# Editing a minibinder against RlpA

The target is the bacterial endolytic peptidoglycan transglycosylase RlpA: MSHMRIYWLFAALALLSACSLQPSGTDSSISGQASWYGAYHHGKKTANGERFNQNALTAAHRTLAFGSKVKVTNTLNNKSVTVRINDRGPYSKGRIIDLSRAAAKKIDMINSGVVPVRIQVLR

The starting design is an 88-residue minibinder: DERDQLEDIRGHIENQREYYLEEYEEAAAAGDGAEAAEYLRKFREQDRVYRYYKRLYRAGRLDKEALKRLFRQYRNNQFFQNMLGILD

Predicted starting complex, target first:
């Protein structure tokens, strides 16, 4: 048995675990990409009829009920933020949630623009 | 489709540009010269890319490959490297 073989198994498992760390069953989290809305959208009506406030902790999702609380985890740095769903979208491939600027700031994704996330509907 | 993707990218470029401008103005007003200088540098780079995007659009030369070539020139800018990922 060589230490080199064990090292490769741990490295491969770590990569696979990062992609599939959350097995189905008791875990309702969903993986995808997040982006964020900014000043360009501020003051415009969201799909639920309220005005978008880039300083509030809100997000857009295609199908979750308005008012849903969602924990969004940036998987690059493991920082999380809880947001309220008040809008629809995004409709592009791979993106599952668009965060307000304030929410994006709390998980340090502003400068990146897009990050991989895991989302979990609370309650 | 490609048109929707290019418009989505334009929106992200604009949002990032406006963010850097706001942060620059806030840092300058607070007297934080080092922070202001850093955000001004980020704003100027973002603004240069945004203006080039618009030039391509006006010339009828905006397509996915043109944007990829543009973003590849900004290897030290994580925002534009992430935009390359969206274009695929």
């Amino acid at each position: 048995m060589s230490h080199m073989r064990i090292y490769w198994l741990f490295a491969a498992l770590a990569l696979l675990s990062a992609c599939s760390l959350q097995p189905s069953g008791t875990d309702s989290s969903i993986s995808g990409q997040a982006s964020w809305y900014g000043a360009y959208h501020h003051g415009k009506k969201t799909a639920n009829g309220e005005r978008f406030n880039q300083n509030a902790l809100t997000a857009a999702h295609r199908t979750l009920a308005f008012g849903s609380k969602v924990k969004v985890t940036n998987t690059l740095n493991n920082k999380s933020v809880t947001v309220r769903i008040n809008d629809r979208g995004p409709y592009s491939k791979g993106r599952i949630i668009d965060l307000s600027r304030a929410a994006a700031k709390k998980i340090d994704m502003i400068n990146s623009g897009v990050v991989p996330v895991r989302i979990q509907v609370l309650r | 489709d490609e048109r929707d993707q290019l418009e989505d990218i334009r929106g992200h470029i604009e949002n990032q540009r406006e963010y850097y401008l706001e942060e620059y103005e806030e840092a300058a007003a607070a007297g934080d010269g080092a922070e202001a200088a850093e955000y001004l540098r980020k704003f100027r780079e973002q603004d240069r890319v945004y203006r080039y995007y618009k030039r391509l659009y006006r010339a009828g030369r905006l397509d996915k490959e043109a944007l990829k070539r543009l973003f590849r020139q900004y290897r030290n800018n994580q925002f534009f490297q992430n935009m390359l990922g969206i274009l695929d």

The site on RlpA combines strand residues (Ser35 to Tyr37, Asp98), loop residues (Gly38, Arg95, Gly113, Val114) and helical residues (Ala39, Tyr40, Arg101, Lys105, Ile110 to Ser112). The binder meets it mainly with helices 1 and 4.

All structures and binding outcomes here are computer predictions, not measurements. Each step edits one binder residue and is compared with the parent sequence, the best design up to that point.

## Helix 1 opposite the target's Arg101

The first step, Glu22Ile, ranks far worse. In the parent sequence, Glu22 forms a salt bridge with the target's Arg101. Isoleucine has no charge to offer that partner, and the variant yields no reliable bound structure, so its contacts cannot be read.

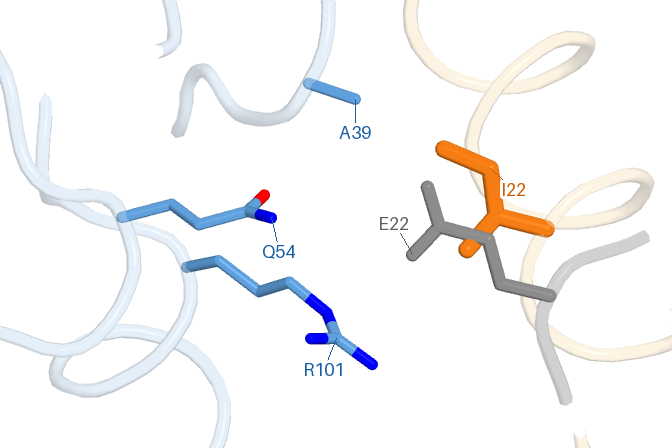
Glu22Ile near the target's Ala39, Gln54 and Arg101, with the old side chain in gray, the new one in orange and target residues in blue. Dashes in these pictures mark polar contacts in a single prediction; some don't hold up in repeat predictions, and the text doesn't count them.

Glu22Leu also ranks worse, and its placement on the target is again uncertain. Leucine generally suits a helix better than isoleucine does, yet it too falls short, which suggests that the missing charge is the shared problem. Glu22 stays.

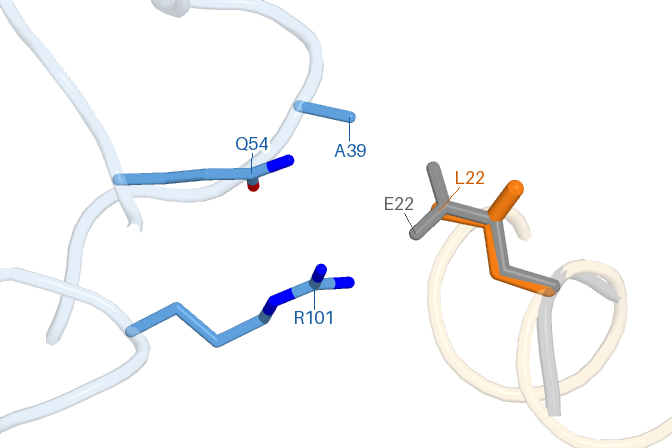
Glu22Leu laid onto the parent's pose, with the target's Ala39, Gln54 and Arg101.

## Helix 1 along the target's strand and adjoining backbone

His12Tyr is predicted to be neutral. The histidine only grazes the target's Ser35, Trp36 and Arg95, whereas tyrosine rests against Ser35, Arg95 and Val114 and hydrogen-bonds to Arg95. The binder's Asp8 and Asn15 gain hydrogen bonds too. More contact does not always improve a design, and the edit is set aside.

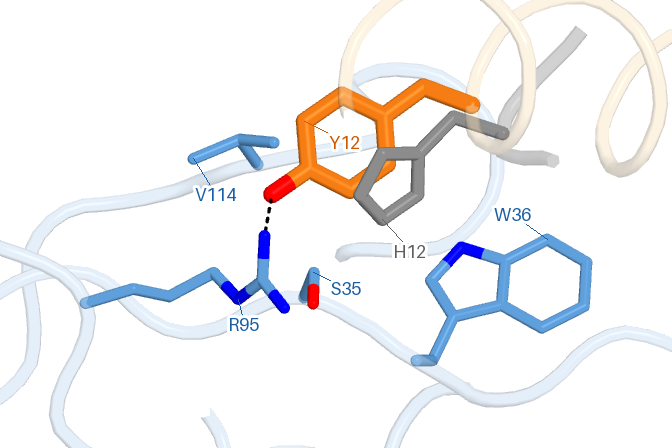
His12Tyr with the target's Ser35, Trp36, Arg95 and Val114.

With His12Arg, predicted affinity is higher. Arginine reaches the target's Asp98 to form a salt bridge, and hydrogen-bonds to Ser35 and the Trp36 backbone. These new polar contacts appear to outweigh the cost of lying near the target's Arg95, another positive charge. Arg12 enters the parent sequence.

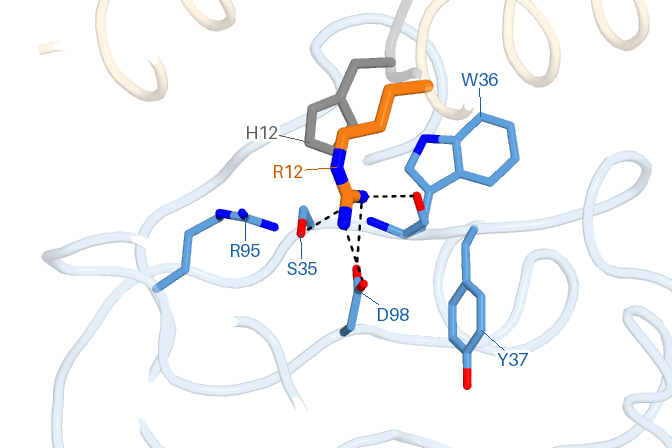
His12Arg with the target's Ser35, Trp36, Tyr37, Arg95 and Asp98.

Asn15Asp ranks far better and is carried forward as well. Asn15 lies against the target's Trp36 to Gly38 and hydrogen-bonds to the backbone of Ala39 and Tyr40. Aspartate keeps those bonds and adds one to the Gly38 backbone. A likely explanation is that this stretch presents backbone NH groups: both oxygens of a carboxylate can accept hydrogen bonds from them, while asparagine has only one side-chain oxygen.

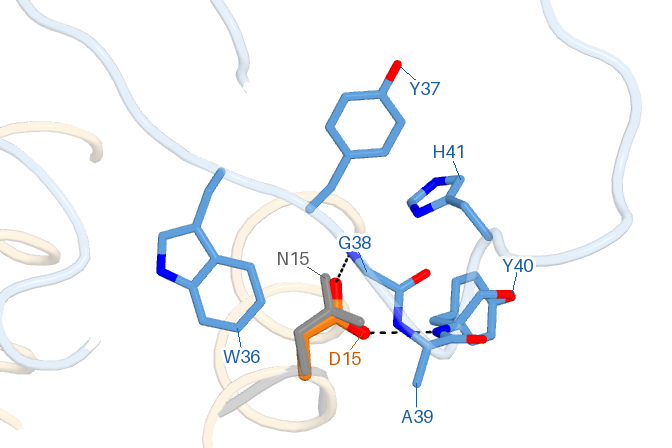
Asn15Asp beside the target's segment from Trp36 to His41.

## Helices 2 and 4 near the target's Asn111 to Val114

Lys42Tyr, in helix 2, leaves the ranking about where it was. Lysine just brushes the target's Asn111, and tyrosine does no more, so the ring finds nothing substantial to cover. The parent sequence keeps Lys42.

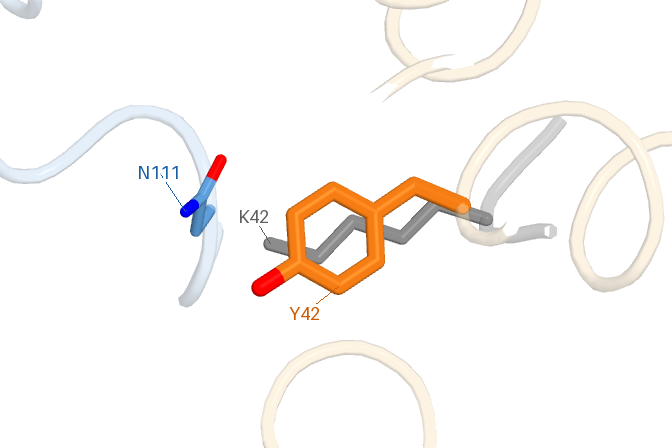
Lys42Tyr near the target's Asn111.

Asn82Val, in helix 4, is predicted to be strongly deleterious. Asn82 hydrogen-bonds to the backbone of the target's Ser112 and Val114 while also leaning on Val114. Valine preserves the nonpolar contact, but its side chain cannot make hydrogen bonds, which probably accounts for the drop. Farther away, the binder's Arg12 loses its bond to the target's Ser35. The edit is discarded.

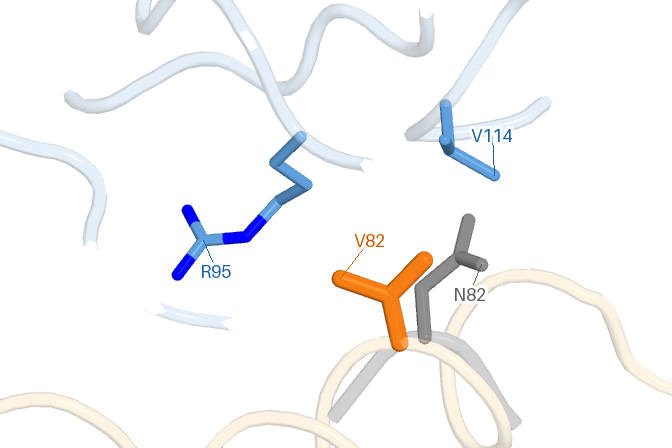
Asn82Val with the target's Arg95 and Val114, the old binder laid onto the new pose.

Predicted affinity is essentially unchanged by Ile86Leu. Both isomers sit against the target's Arg95 and Val114, so this patch seems to accept either branching pattern. With nothing gained, Ile86 remains.

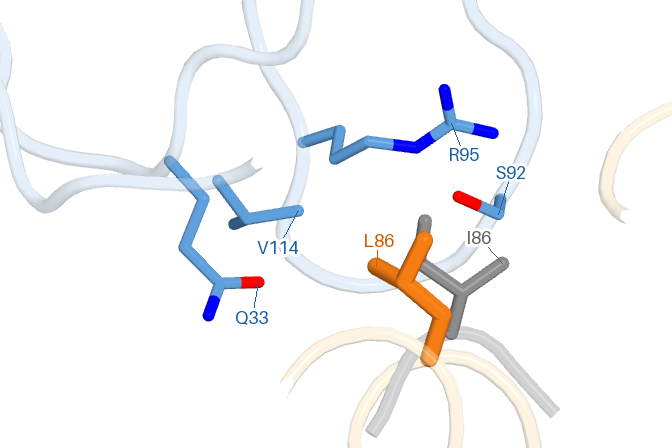
Ile86Leu with the target's Gln33, Ser92, Arg95 and Val114.

## The strand contact and the rim of the site

Arg12Asn ranks far worse than the parent sequence. Asparagine still hydrogen-bonds to the target's Trp36 backbone, and it replaces the like-charge approach to Arg95 with a hydrogen bond. However, it gives up the Asp98 salt bridge and the bond to Ser35. Relief from repulsion appears to be poor compensation for those losses.

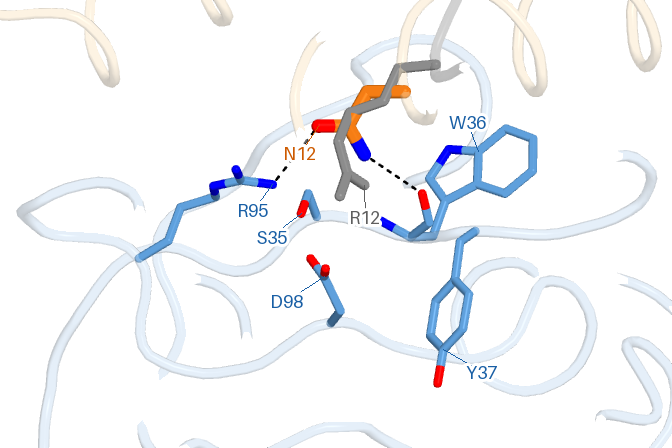
Arg12Asn with the target's Ser35, Trp36, Tyr37, Arg95 and Asp98.

Lys42Ala is predicted to be neutral and is not kept. The faint contact with the target's Asn111 disappears, while the binder's Tyr20 gains a hydrogen bond to that residue and its Glu23 pairs with the target's Lys105. Since lysine, tyrosine and alanine rank alike, position 42 probably contributes little.

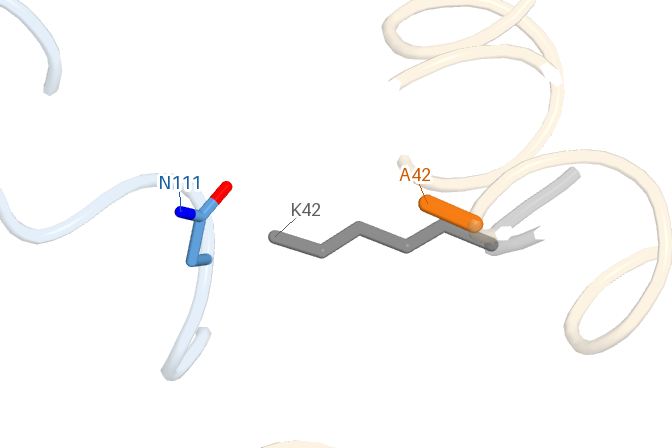
Lys42Ala near the target's Asn111.

Arg10Lys, in helix 1, makes no clear difference either. Arg10 hydrogen-bonds to the target's Tyr40, which lysine scarcely reaches. The binder's Glu7 picks up a hydrogen bond to Tyr40 and its Glu14 settles against it, so neighbours may be making up for the loss. Arg10 is retained.

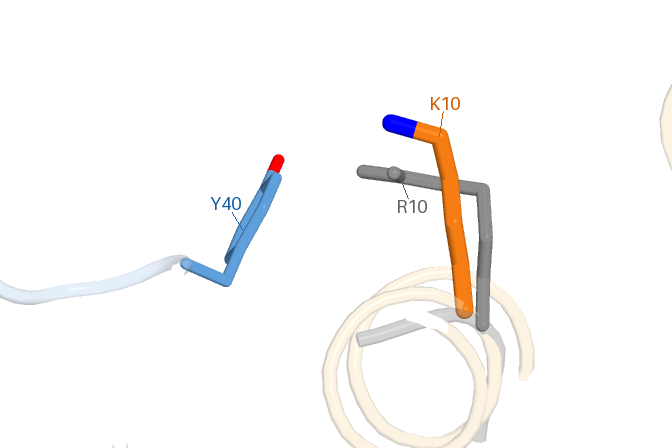
Arg10Lys beside the target's Tyr40.

Arg12Lys ranks about level with the parent sequence, which stays as it is. Lysine loses the hydrogen bond to the target's Ser35 but keeps the Asp98 salt bridge and the bond to the Trp36 backbone, and it lies against Trp36. Set beside the asparagine result, this points to a long, positive side chain as the useful feature, with the Ser35 bond dispensable.

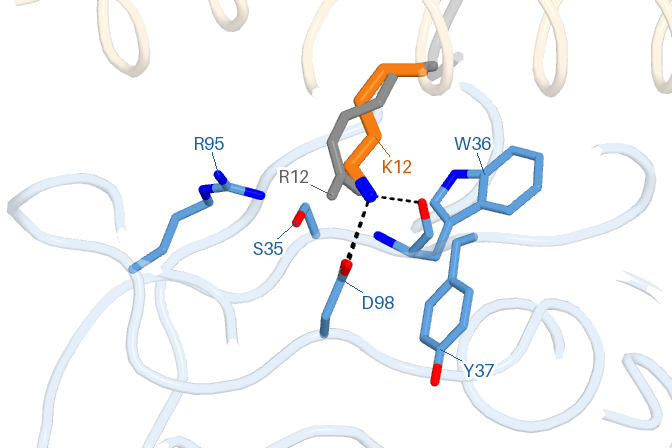
Arg12Lys with the target's Ser35, Trp36, Tyr37, Arg95 and Asp98.

## Helix 4 and helix 1 beside the target's loops

Predicted affinity is much lower for Asn82Trp, and no dependable bound pose emerges. The large indole is unlikely to reproduce asparagine's hydrogen bonds to the target's Ser112 and Val114 backbone, and it may also crowd the site. Because the small valine fares badly too, bulk alone seems an insufficient explanation.

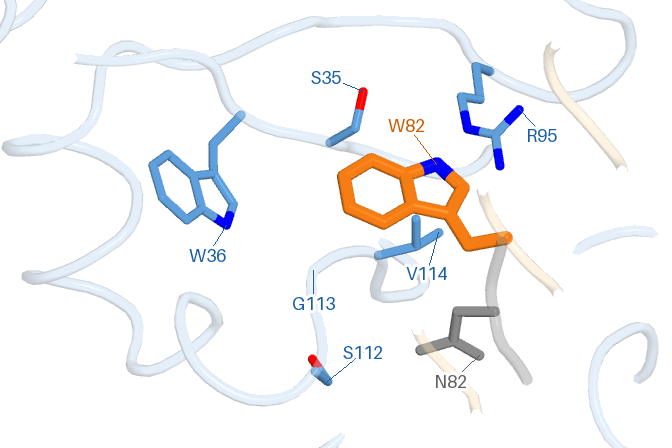
Asn82Trp with the target's Ser35, Trp36, Arg95 and Ser112 to Val114.

Asp8Glu, in helix 1, is predicted to be neutral. Either acid forms a salt bridge with the target's Arg95, so the pairing appears to tolerate an extra methylene. Contacts shift elsewhere, including a salt bridge from the binder's Glu23 to the target's Lys105, without net benefit. Asp8 stays.

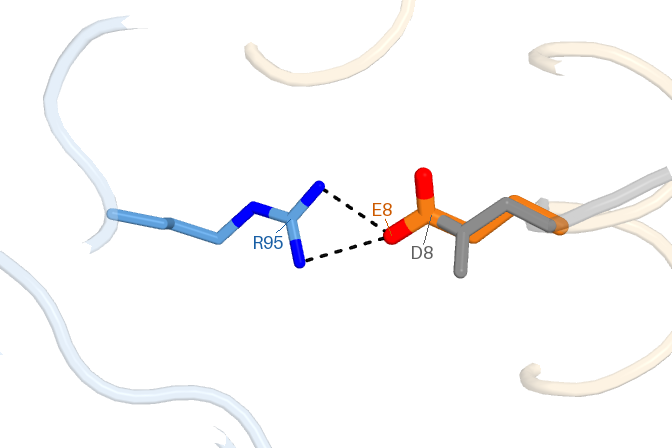
Asp8Glu opposite the target's Arg95.

## Helix 1 from the target's Trp36 to Tyr40

Arg12Ser brings a large fall in predicted affinity. The short serine hardly contacts the target's Trp36 and makes none of arginine's polar interactions. This fits the other variants at this position: arginine and lysine, the residues that pair with the target's Asp98, are the ones that do best.

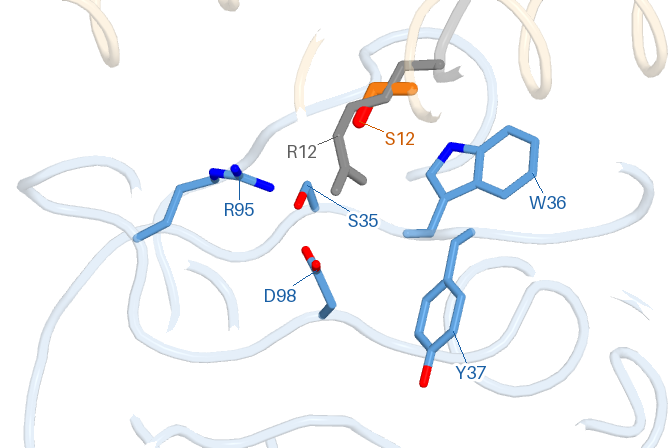
Arg12Ser with the target's Ser35, Trp36, Tyr37, Arg95 and Asp98.

Asp15Ala ranks far worse. Alanine still touches the target's Trp36, but the hydrogen bonds to the backbone of Gly38, Ala39 and Tyr40 are gone, and the binder's Glu18 loses contact with the target's Ala39. Although alanine favors helices, that evidently cannot replace the carboxylate, and Asp15 is kept.

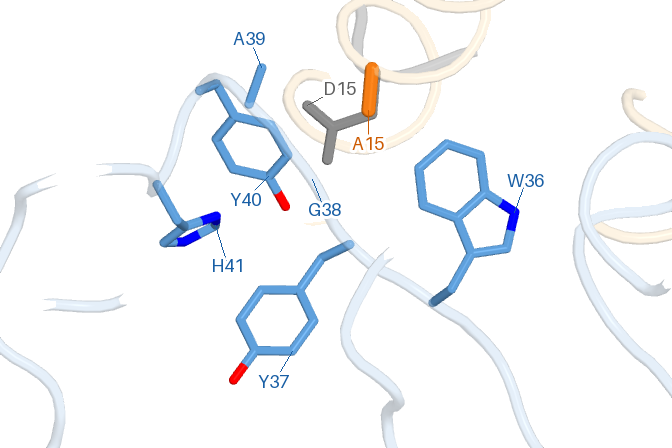
Asp15Ala beside the target's segment from Trp36 to His41.

Glu14Tyr is predicted to be beneficial and joins the parent sequence. Glutamate only skims the target's Tyr40, while tyrosine packs against both Ala39 and Tyr40, plausibly covering nonpolar surface that suits a ring better than a charge. The salt bridge between the binder's Glu23 and the target's Lys105 also appears. It arose in neutral steps too, so the new packing is the likelier source of the gain.

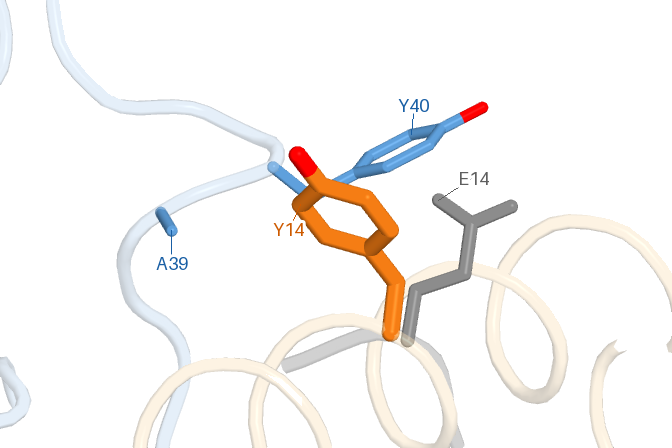
Glu14Tyr with the target's Ala39 and Tyr40.

Asp15Asn, which restores the starting residue, ranks worse and is dropped. Asparagine keeps the packing along the target's Trp36 to Gly38 and the hydrogen bonds to the Ala39 and Tyr40 backbone, but loses the one to Gly38. Aspartate is thus preferred with either glutamate or tyrosine at binder position 14, supporting the idea that this stretch of backbone suits a charged acceptor.

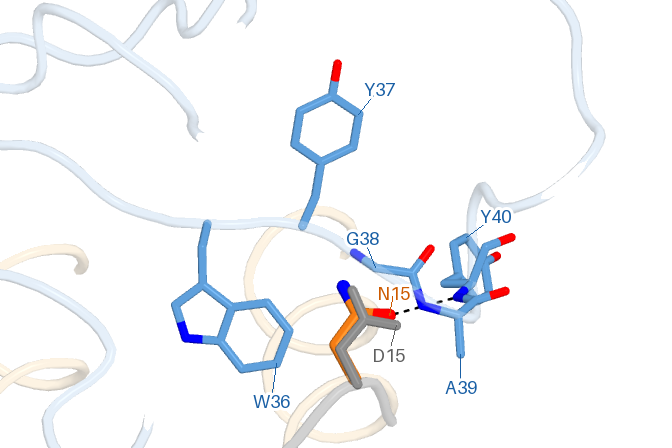
Asp15Asn beside the target's segment from Trp36 to Tyr40.

Glu7Gln leaves predicted affinity about the same and is not adopted. Both side chains make only glancing contact with the target's Tyr40, so the charge at this peripheral position appears to matter little.

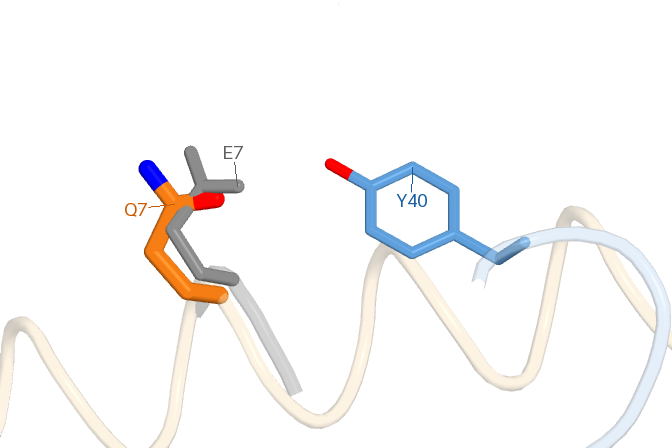
Glu7Gln near the target's Tyr40.

## The interface as a whole

The best design carries His12Arg/Glu14Tyr/Asn15Asp, all in helix 1. It ranks far better than the starting design, and its interface is predicted with confidence.

Its sequence is: DERDQLEDIRGRIYDQREYYLEEYEEAAAAGDGAEAAEYLRKFREQDRVYRYYKRLYRAGRLDKEALKRLFRQYRNNQFFQNMLGILD

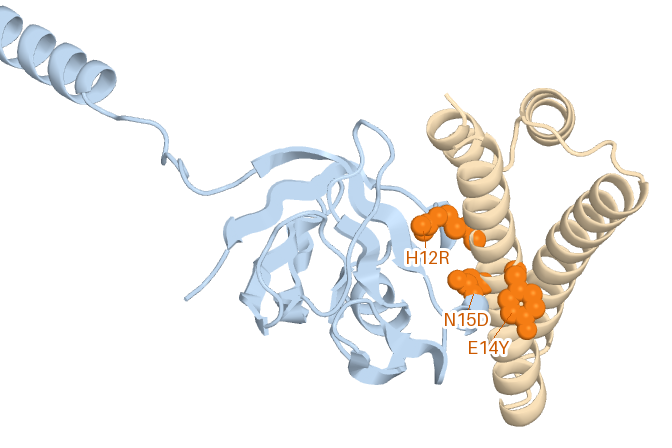
The final complex, with the target in pale blue, the binder in pale orange and the side chains that differ from the start as orange spheres.

On helix 1, the predictions favor aspartate at position 15, hydrogen-bonding to the target's backbone from Gly38 to Tyr40. They favor arginine or lysine at position 12, reaching the target's Asp98, and tyrosine at position 14, covering Ala39 and Tyr40. Glutamate at position 22 pairs with the target's Arg101, and either acid at position 8 pairs with Arg95.

On helix 4, they favor asparagine at position 82, bonded to the backbone of the target's Ser112 and Val114, with isoleucine or leucine at position 86 against Arg95 and Val114. Binder positions 7, 10 and 42 tolerate the substitutions tried.

The changes to avoid, by these predictions, are short, uncharged side chains at position 12, loss of the carboxylate at 15, and hydrophobic replacements at 22 or 82. The modelled site rewards well-placed charges and hydrogen bonds to its backbone, supplemented by aromatic packing beside the target's Tyr40.